Side-chain replacements in a nanobody against a DUF3237 family protein

The target was a DUF3237 family protein from Lactobacillaceae, possibly a single domain of it: MHNEFFLKMNIKLGEPLVIGQTDQGLFKVIPIIGGNFRGKLTGKVLAFGGDFNYRYDDCYSQAHARYILECEKECLYVDNTIDVDKNKSLLTHLHFTCDKNGKFGDFNYRTFLGKLVSGDKESVIIEVYEVKDNDK

The starting nanobody, numbered sequentially along its chain, was: QVQLQESGGGLVQPGGSLRLSCAASGSLNRLAVLGWYRQPPGKQREWVATITYSGRTLYADSVKGRFAISRDNAKNTVYLQMNDLKPEDTAVYYCNADNRLPTSWGQGTQVTVSS

Predicted complex (target, then binder):
Amino acid sequence: MHNEFFLKMNIKLGEPLVIGQTDQGLFKVIPIIGGNFRGKLTGKVLAFGGDFNYRYDDCYSQAHARYILECEKECLYVDNTIDVDKNKSLLTHLHFTCDKNGKFGDFNYRTFLGKLVSGDKESVIIEVYEVKDNDK
Amino acid sequence: QVQLQESGGGLVQPGGSLRLSCAASGSLNRLAVLGWYRQPPGKQREWVATITYSGRTLYADSVKGRFAISRDNAKNTVYLQMNDLKPEDTAVYYCNADNRLPTSWGQGTQVTVSS
């Protein structure tokens, strides 16, 4: 198995909506207010969705982002999750949900990984890789 | 990465007041969630208060009604007004800026409440 670069997203974030302390840590929702992506597909990040985020402690957090990409007049729903350790490479579990009858219907059955990379203070950069079988 | 520096700690009698300040050396943007934490002697660091860029505040139950967090975005400074101080408020107080990754911490300022 190997990973092939697929696309890179620049996701713009809004002011966190802090919900409060929970047994799992400080919970907040960070709005997604736009962005773009480029690569094997190019398009826009819609101004909808958010990162449902727990801060456990200095080192550890959980991020669960749900948002929508627009490409070629179709929408791709993104579900992207990570348990963050600030001292390690930041790989995410990324899944697309798409119209089965649309241009991107096969994405529902393809395997992707995200990689959180350094962004500016008001956005996050995610590199998306597709997991490929070496025989395919 | 933002550098944070606390000040304003000291020795105070029960029932007294202190105001802590935390100056940031870099720009704080609307994504930074600012807060105060404290570490009592021999205990783990615990959350005290949180403030967002627009000024929404949250407090730990143990300090509600006695402590007030505020921020001055023009001065890149966050404050903690501590009133009606009790011996159990004795701790090193830390300023925190949580901007997803990474989190930034100050070096801490000692507050001691003792008669």

All structures and effects described here were computed rather than measured, and real binding may differ.

The first mutant, with glutamine in place of Ser27 in CDR1, had a predicted affinity similar to that of the starting design. Neither side chain made lasting contact with the target, so the starting design remained the template.

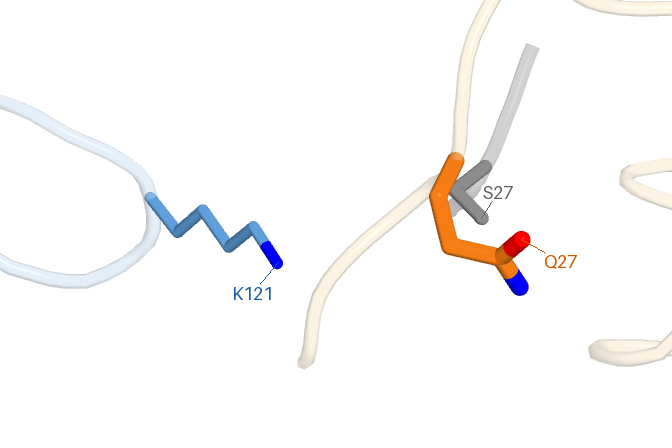
Glutamine in place of Ser27 near target Lys121, with the old side chain gray, the new one orange and target residues blue. Throughout, dashed lines are the polar contacts of just the one model drawn; the discussion ignores those that don't recur across predictions.

Glycine in place of Arg30 in CDR1, together with isoleucine in place of Arg56 in CDR2, appeared to leave predicted affinity far lower. Arg30 had formed a salt bridge with target Glu122, while Arg56 only grazed target Leu17 and Val18. The mutant could not be placed reliably on the target, and neither replacement could be singled out as the cause.

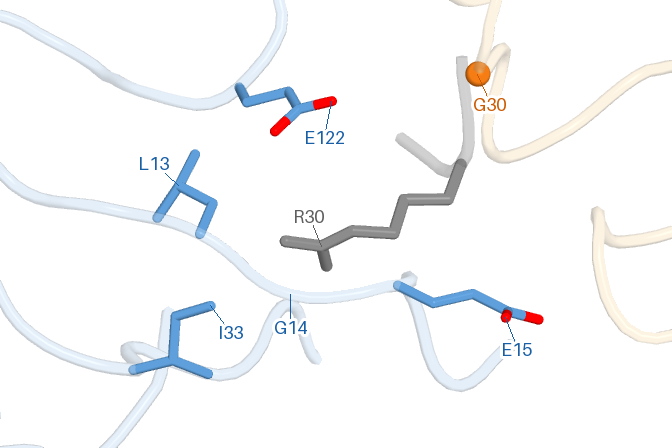
Glycine in place of Arg30, laid onto the template's pose, with target Leu13, Glu15 and Glu122.

With aspartate in place of Pro102 and glutamine in place of Thr103, both in CDR3, the nanobody was expected to associate more readily than the template. Proline had made no steady contact, and threonine had only brushed the target. Now the backbone of Asp102 hydrogen-bonded to target Arg55, while Gln103 lay against that arginine and bonded to the target backbone at Asp57 and Asp58. The pair probably fastened the loop more closely, and both were carried forward.

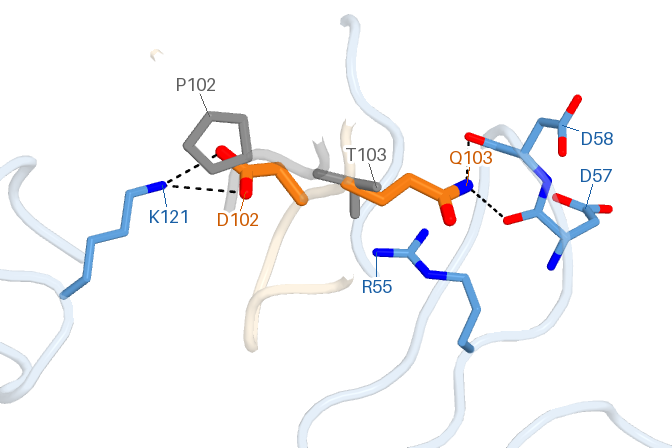
Aspartate and glutamine in place of Pro102 and Thr103, with target Arg55, Asp57 and Asp58.

The mutant with phenylalanine in place of Val33 in CDR1 had a far lower predicted affinity than the template. Valine had nestled against target Pro16, Val18 and Lys28, whereas the mutant had no dependable binding mode. The ring was probably too large for that space.

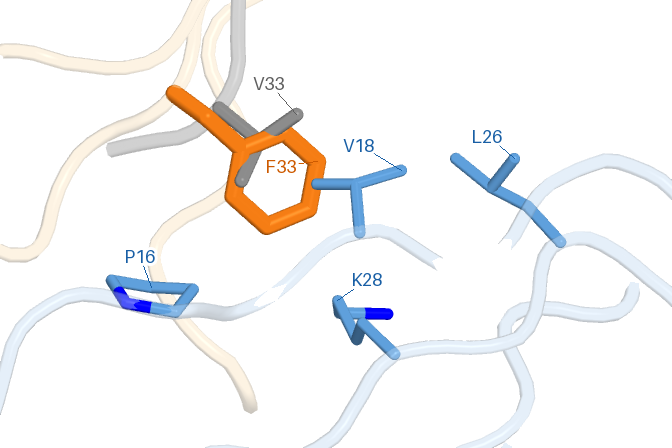
Phenylalanine in place of Val33, with target Pro16, Val18, Leu26 and Lys28.

Leucine in place of Asn29 in CDR1 seemed to lower the computed affinity. Asparagine had rested on target Glu122, and leucine lay against target Lys121 instead. This charged target loop may suit a small polar neighbour better than a hydrophobic one.

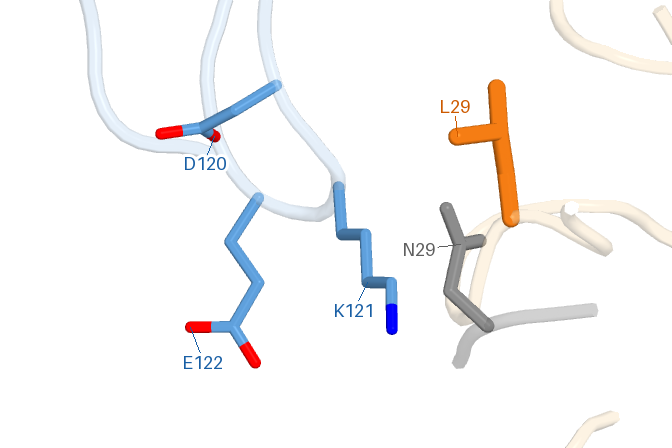
Leucine in place of Asn29, with target Asp120, Lys121 and Glu122.

A mutant carrying isoleucine in place of Leu101 in CDR3 was predicted to associate less readily. The side chain exchanged target Leu116 for Leu90, and the neighbouring binder Arg100 lost its packing on target Asp51 and its backbone bond to target Asn53. Branching close to the main chain may have shifted the loop.

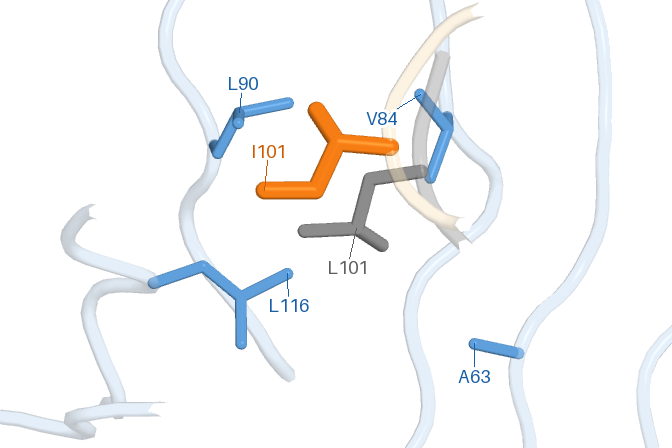
Isoleucine in place of Leu101, with target Val84, Leu90 and Leu116.

For lysine in place of Leu31 in CDR1, modelled affinity was lower than the template's. Leucine had touched target Leu13 and Glu122, but lysine kept only Leu13. A charged tip presumably served this partly nonpolar site less well.

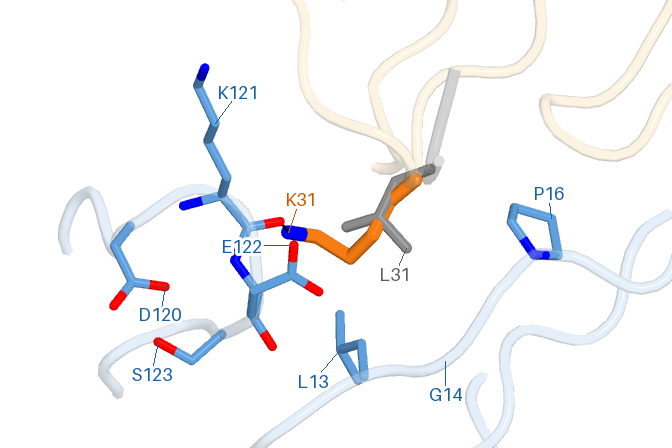
Lysine in place of Leu31, with target Leu13, Pro16 and Glu122.

Valine in place of Thr52 in CDR2 appeared to leave predicted affinity where it was. Threonine had hydrogen-bonded to target Glu15 and touched target Val18; valine, similar in shape but lacking the hydroxyl, simply leaned on Glu15. New contacts from binder Leu31 to target Gly14 and Pro16 may have compensated. The template kept threonine.

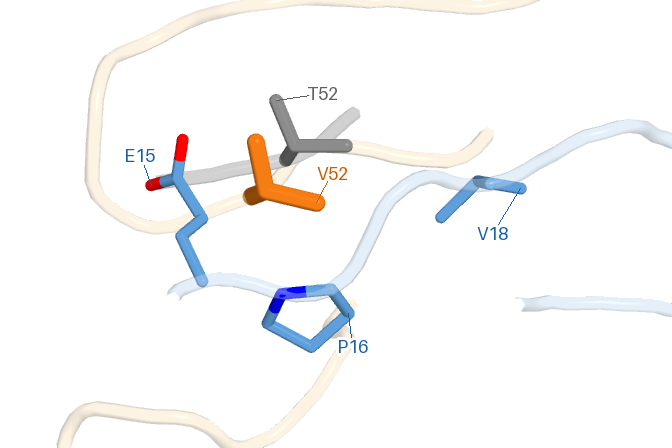
Valine in place of Thr52, with target Glu15, Pro16 and Val18.

With asparagine in place of Arg100 in CDR3, the nanobody was expected to bind less readily. Arginine had stretched across target Ile30 and Val124 and formed a salt bridge with target Asp51. Asparagine still touched Ile30 and bonded to target Asn53, but lost the other partners, while binder Asp102 lost its bond to target Arg55. Both length and charge probably mattered.

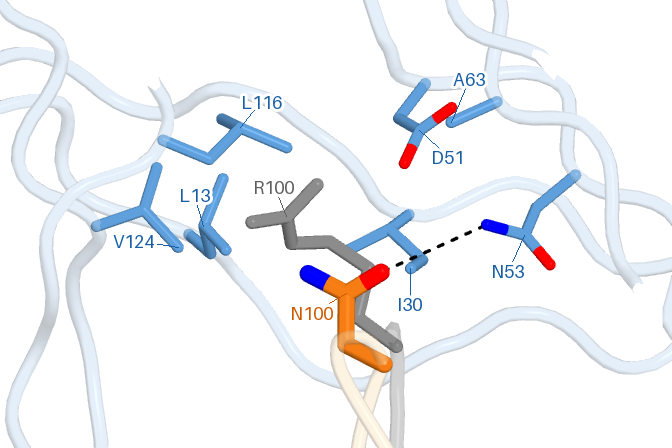
Asparagine in place of Arg100, with target Ile30, Asp51, Asn53 and Val124.

The mutant with tyrosine in place of Asn29 had a lower predicted affinity. Like leucine, tyrosine met target Lys121 instead of Glu122, and binder Val33, Asp98 and Arg100 each gave up some packing. The two results suggested that bulk was unwelcome here, even with a polar hydroxyl.

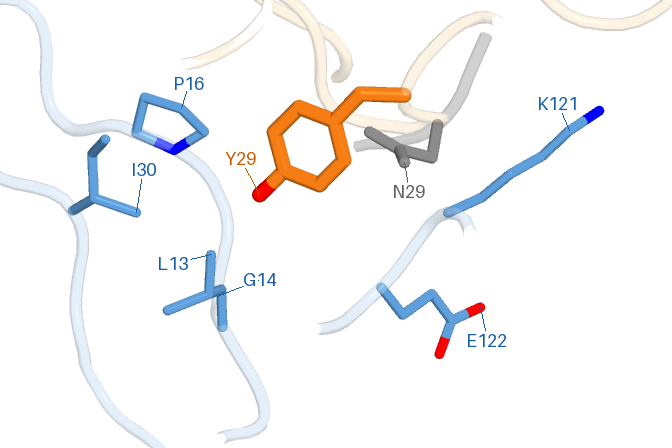
Tyrosine in place of Asn29, with the old binder laid onto the new pose, near target Lys121 and Glu122.

Tryptophan in place of Leu31 seemed to leave the computed affinity about unchanged. The indole kept leucine's partners and also reached target Ile30, Lys121, Ser123 and Val124, although binder Arg100 lost touch with Val124. The site evidently had room for a large ring, but wider contact brought no clear gain, and leucine stayed.

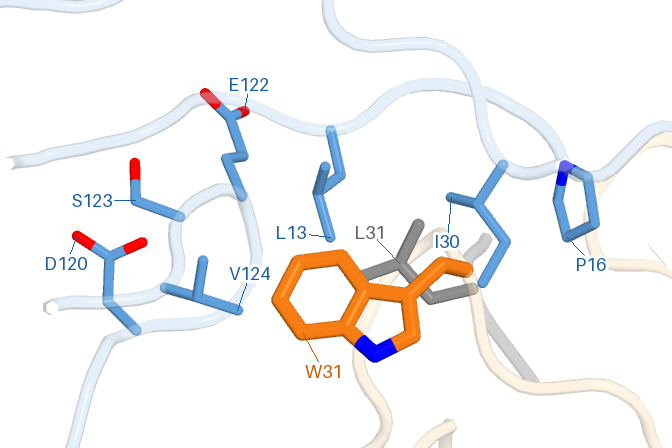
Tryptophan in place of Leu31, with target Leu13, Ile30, Glu122 and Val124.

A mutant bearing isoleucine in place of Arg30 was predicted to associate more readily. In this template arginine merely rested on target Glu122, without its original salt bridge. Isoleucine touched both Glu122 and target Glu15, perhaps fitting against their nonpolar stems. This mutant became the template.

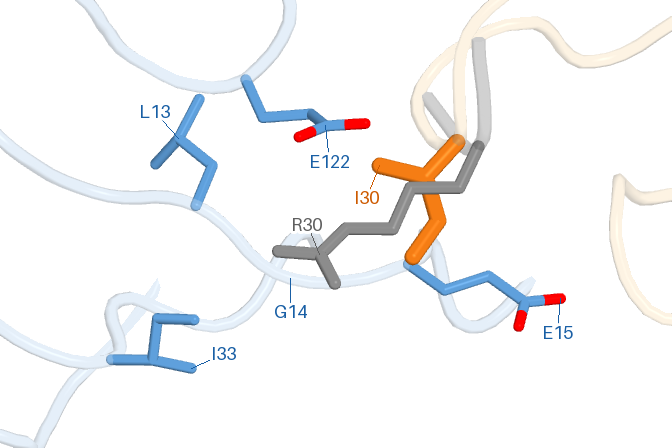
Isoleucine in place of Arg30, with target Leu13, Glu15 and Glu122.

For proline in place of the binder's Ile30, predicted affinity was far lower. Contact with both target glutamates gave way to contact with target Lys121. Proline restricts the backbone and lacks an amide hydrogen, so it may have distorted CDR1.

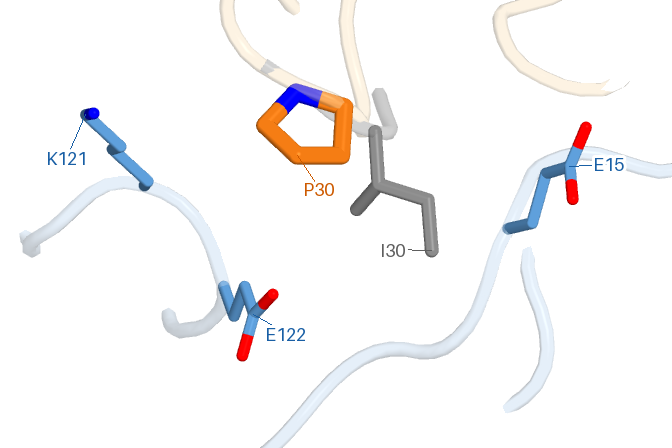
Proline in place of binder Ile30, with target Glu15, Lys121 and Glu122.

Phenylalanine in place of Leu101 appeared to reduce the modelled affinity. The ring retained leucine's contact with target Leu116 and added target Ala63, so the contacts alone did not explain the decline.

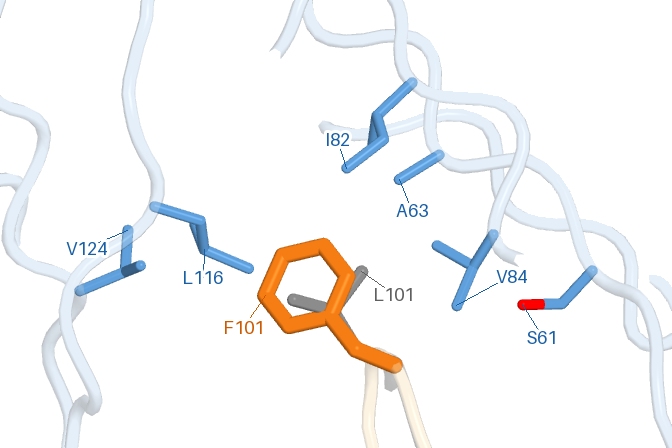
Phenylalanine in place of Leu101, with target Ala63, Val84 and Leu116.

With proline restored in place of Asp102, the nanobody was expected to associate less readily. The backbone bond to target Arg55 disappeared, as did bonds from binder Arg100 to target Asn53 and from binder Gln103 to target Asp58. This reversal showed that Asp102 contributed in its own right, perhaps by permitting a loop shape that proline could not adopt.

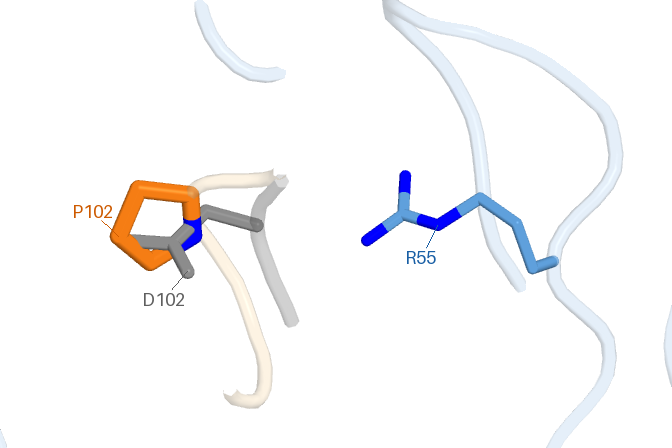
Proline in place of Asp102, with target Arg55.

The mutant with arginine in place of Asn99 in CDR3 had a higher predicted affinity than the template. Asparagine had made no persistent contact, whereas arginine lay against target Asp120 and bonded through its backbone to target Lys28. In CDR1, Asn29 moved its hydrogen bond from the backbone of target Lys121 to that of Asp120, and binder Ile30 gained a backbone bond to target Glu122. A positive charge plausibly suited this acidic loop, although no salt bridge appeared. The replacement was carried forward.

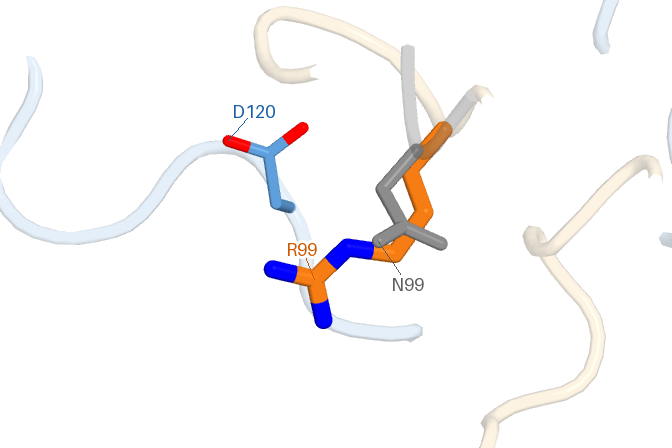
Arginine in place of Asn99, with target Asp120.

Phenylalanine in place of Leu101, now alongside Arg99, seemed to leave predicted affinity lower. Leucine here touched target Gly119 and Asp120 and made backbone bonds to target Arg55 and Asp120. The ring preserved these and added target Ala63, Ile82, Val84 and Leu116, but binder Arg100 lost its hold on Ala63 and Gly119. The larger residue may have crowded its neighbour.

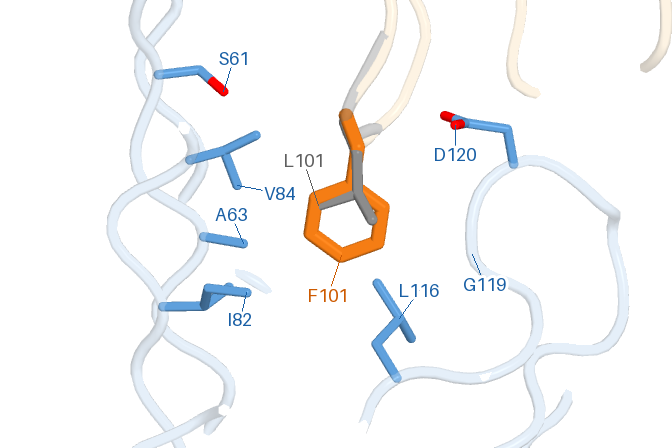
Phenylalanine in place of Leu101 in the Arg99 template, with target Ala63, Ile82, Val84, Leu116 and Asp120.

The best design therefore carried Ile30, Arg99, Asp102 and Gln103. It had a confidently modelled interface and was predicted to bind far better than the starting nanobody: QVQLQESGGGLVQPGGSLRLSCAASGSLNILAVLGWYRQPPGKQREWVATITYSGRTLYADSVKGRFAISRDNAKNTVYLQMNDLKPEDTAVYYCNADRRLDQSWGQGTQVTVSS

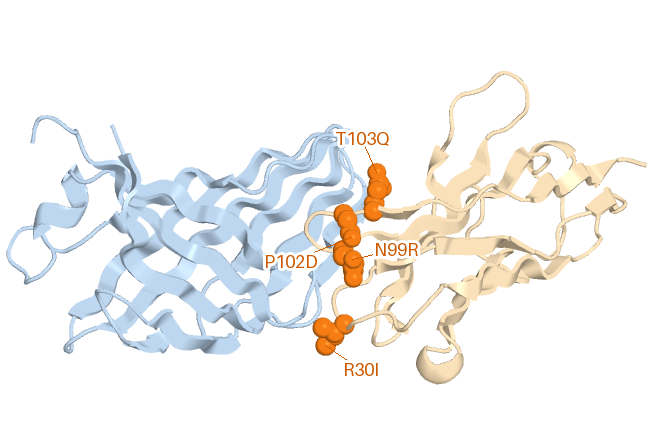
The final complex, with the target pale blue, the binder pale orange and the replaced side chains as orange spheres.

The predictions favored a binder whose CDR3 followed the target's charged surface. Binder Asp98 paired with target Lys28 and Arg55, Arg99 lay against target Asp120, and the long, positive Arg100 reached target Asp51. Leucine was preferred at binder position 101, followed by Asp102 and Gln103, which hydrogen-bonded around target Arg55 and Asp58. In CDR1 the favored side chains were a small polar one at 29, isoleucine at 30, leucine or tryptophan at 31 and a compact valine at 33. CDR2 gripped target Glu15 and Val18, with threonine or valine serving at 52, and framework Arg45 formed a salt bridge with target Asp58.

The predictions disfavored proline at binder positions 30 and 102, bulk at 29 and 33, lysine at 31, a short neutral residue at 100, and isoleucine or phenylalanine at 101. Extra hydrophobic contact was not enough in itself, and the favored replacements were those that left the neighbouring polar contacts largely intact or added to them.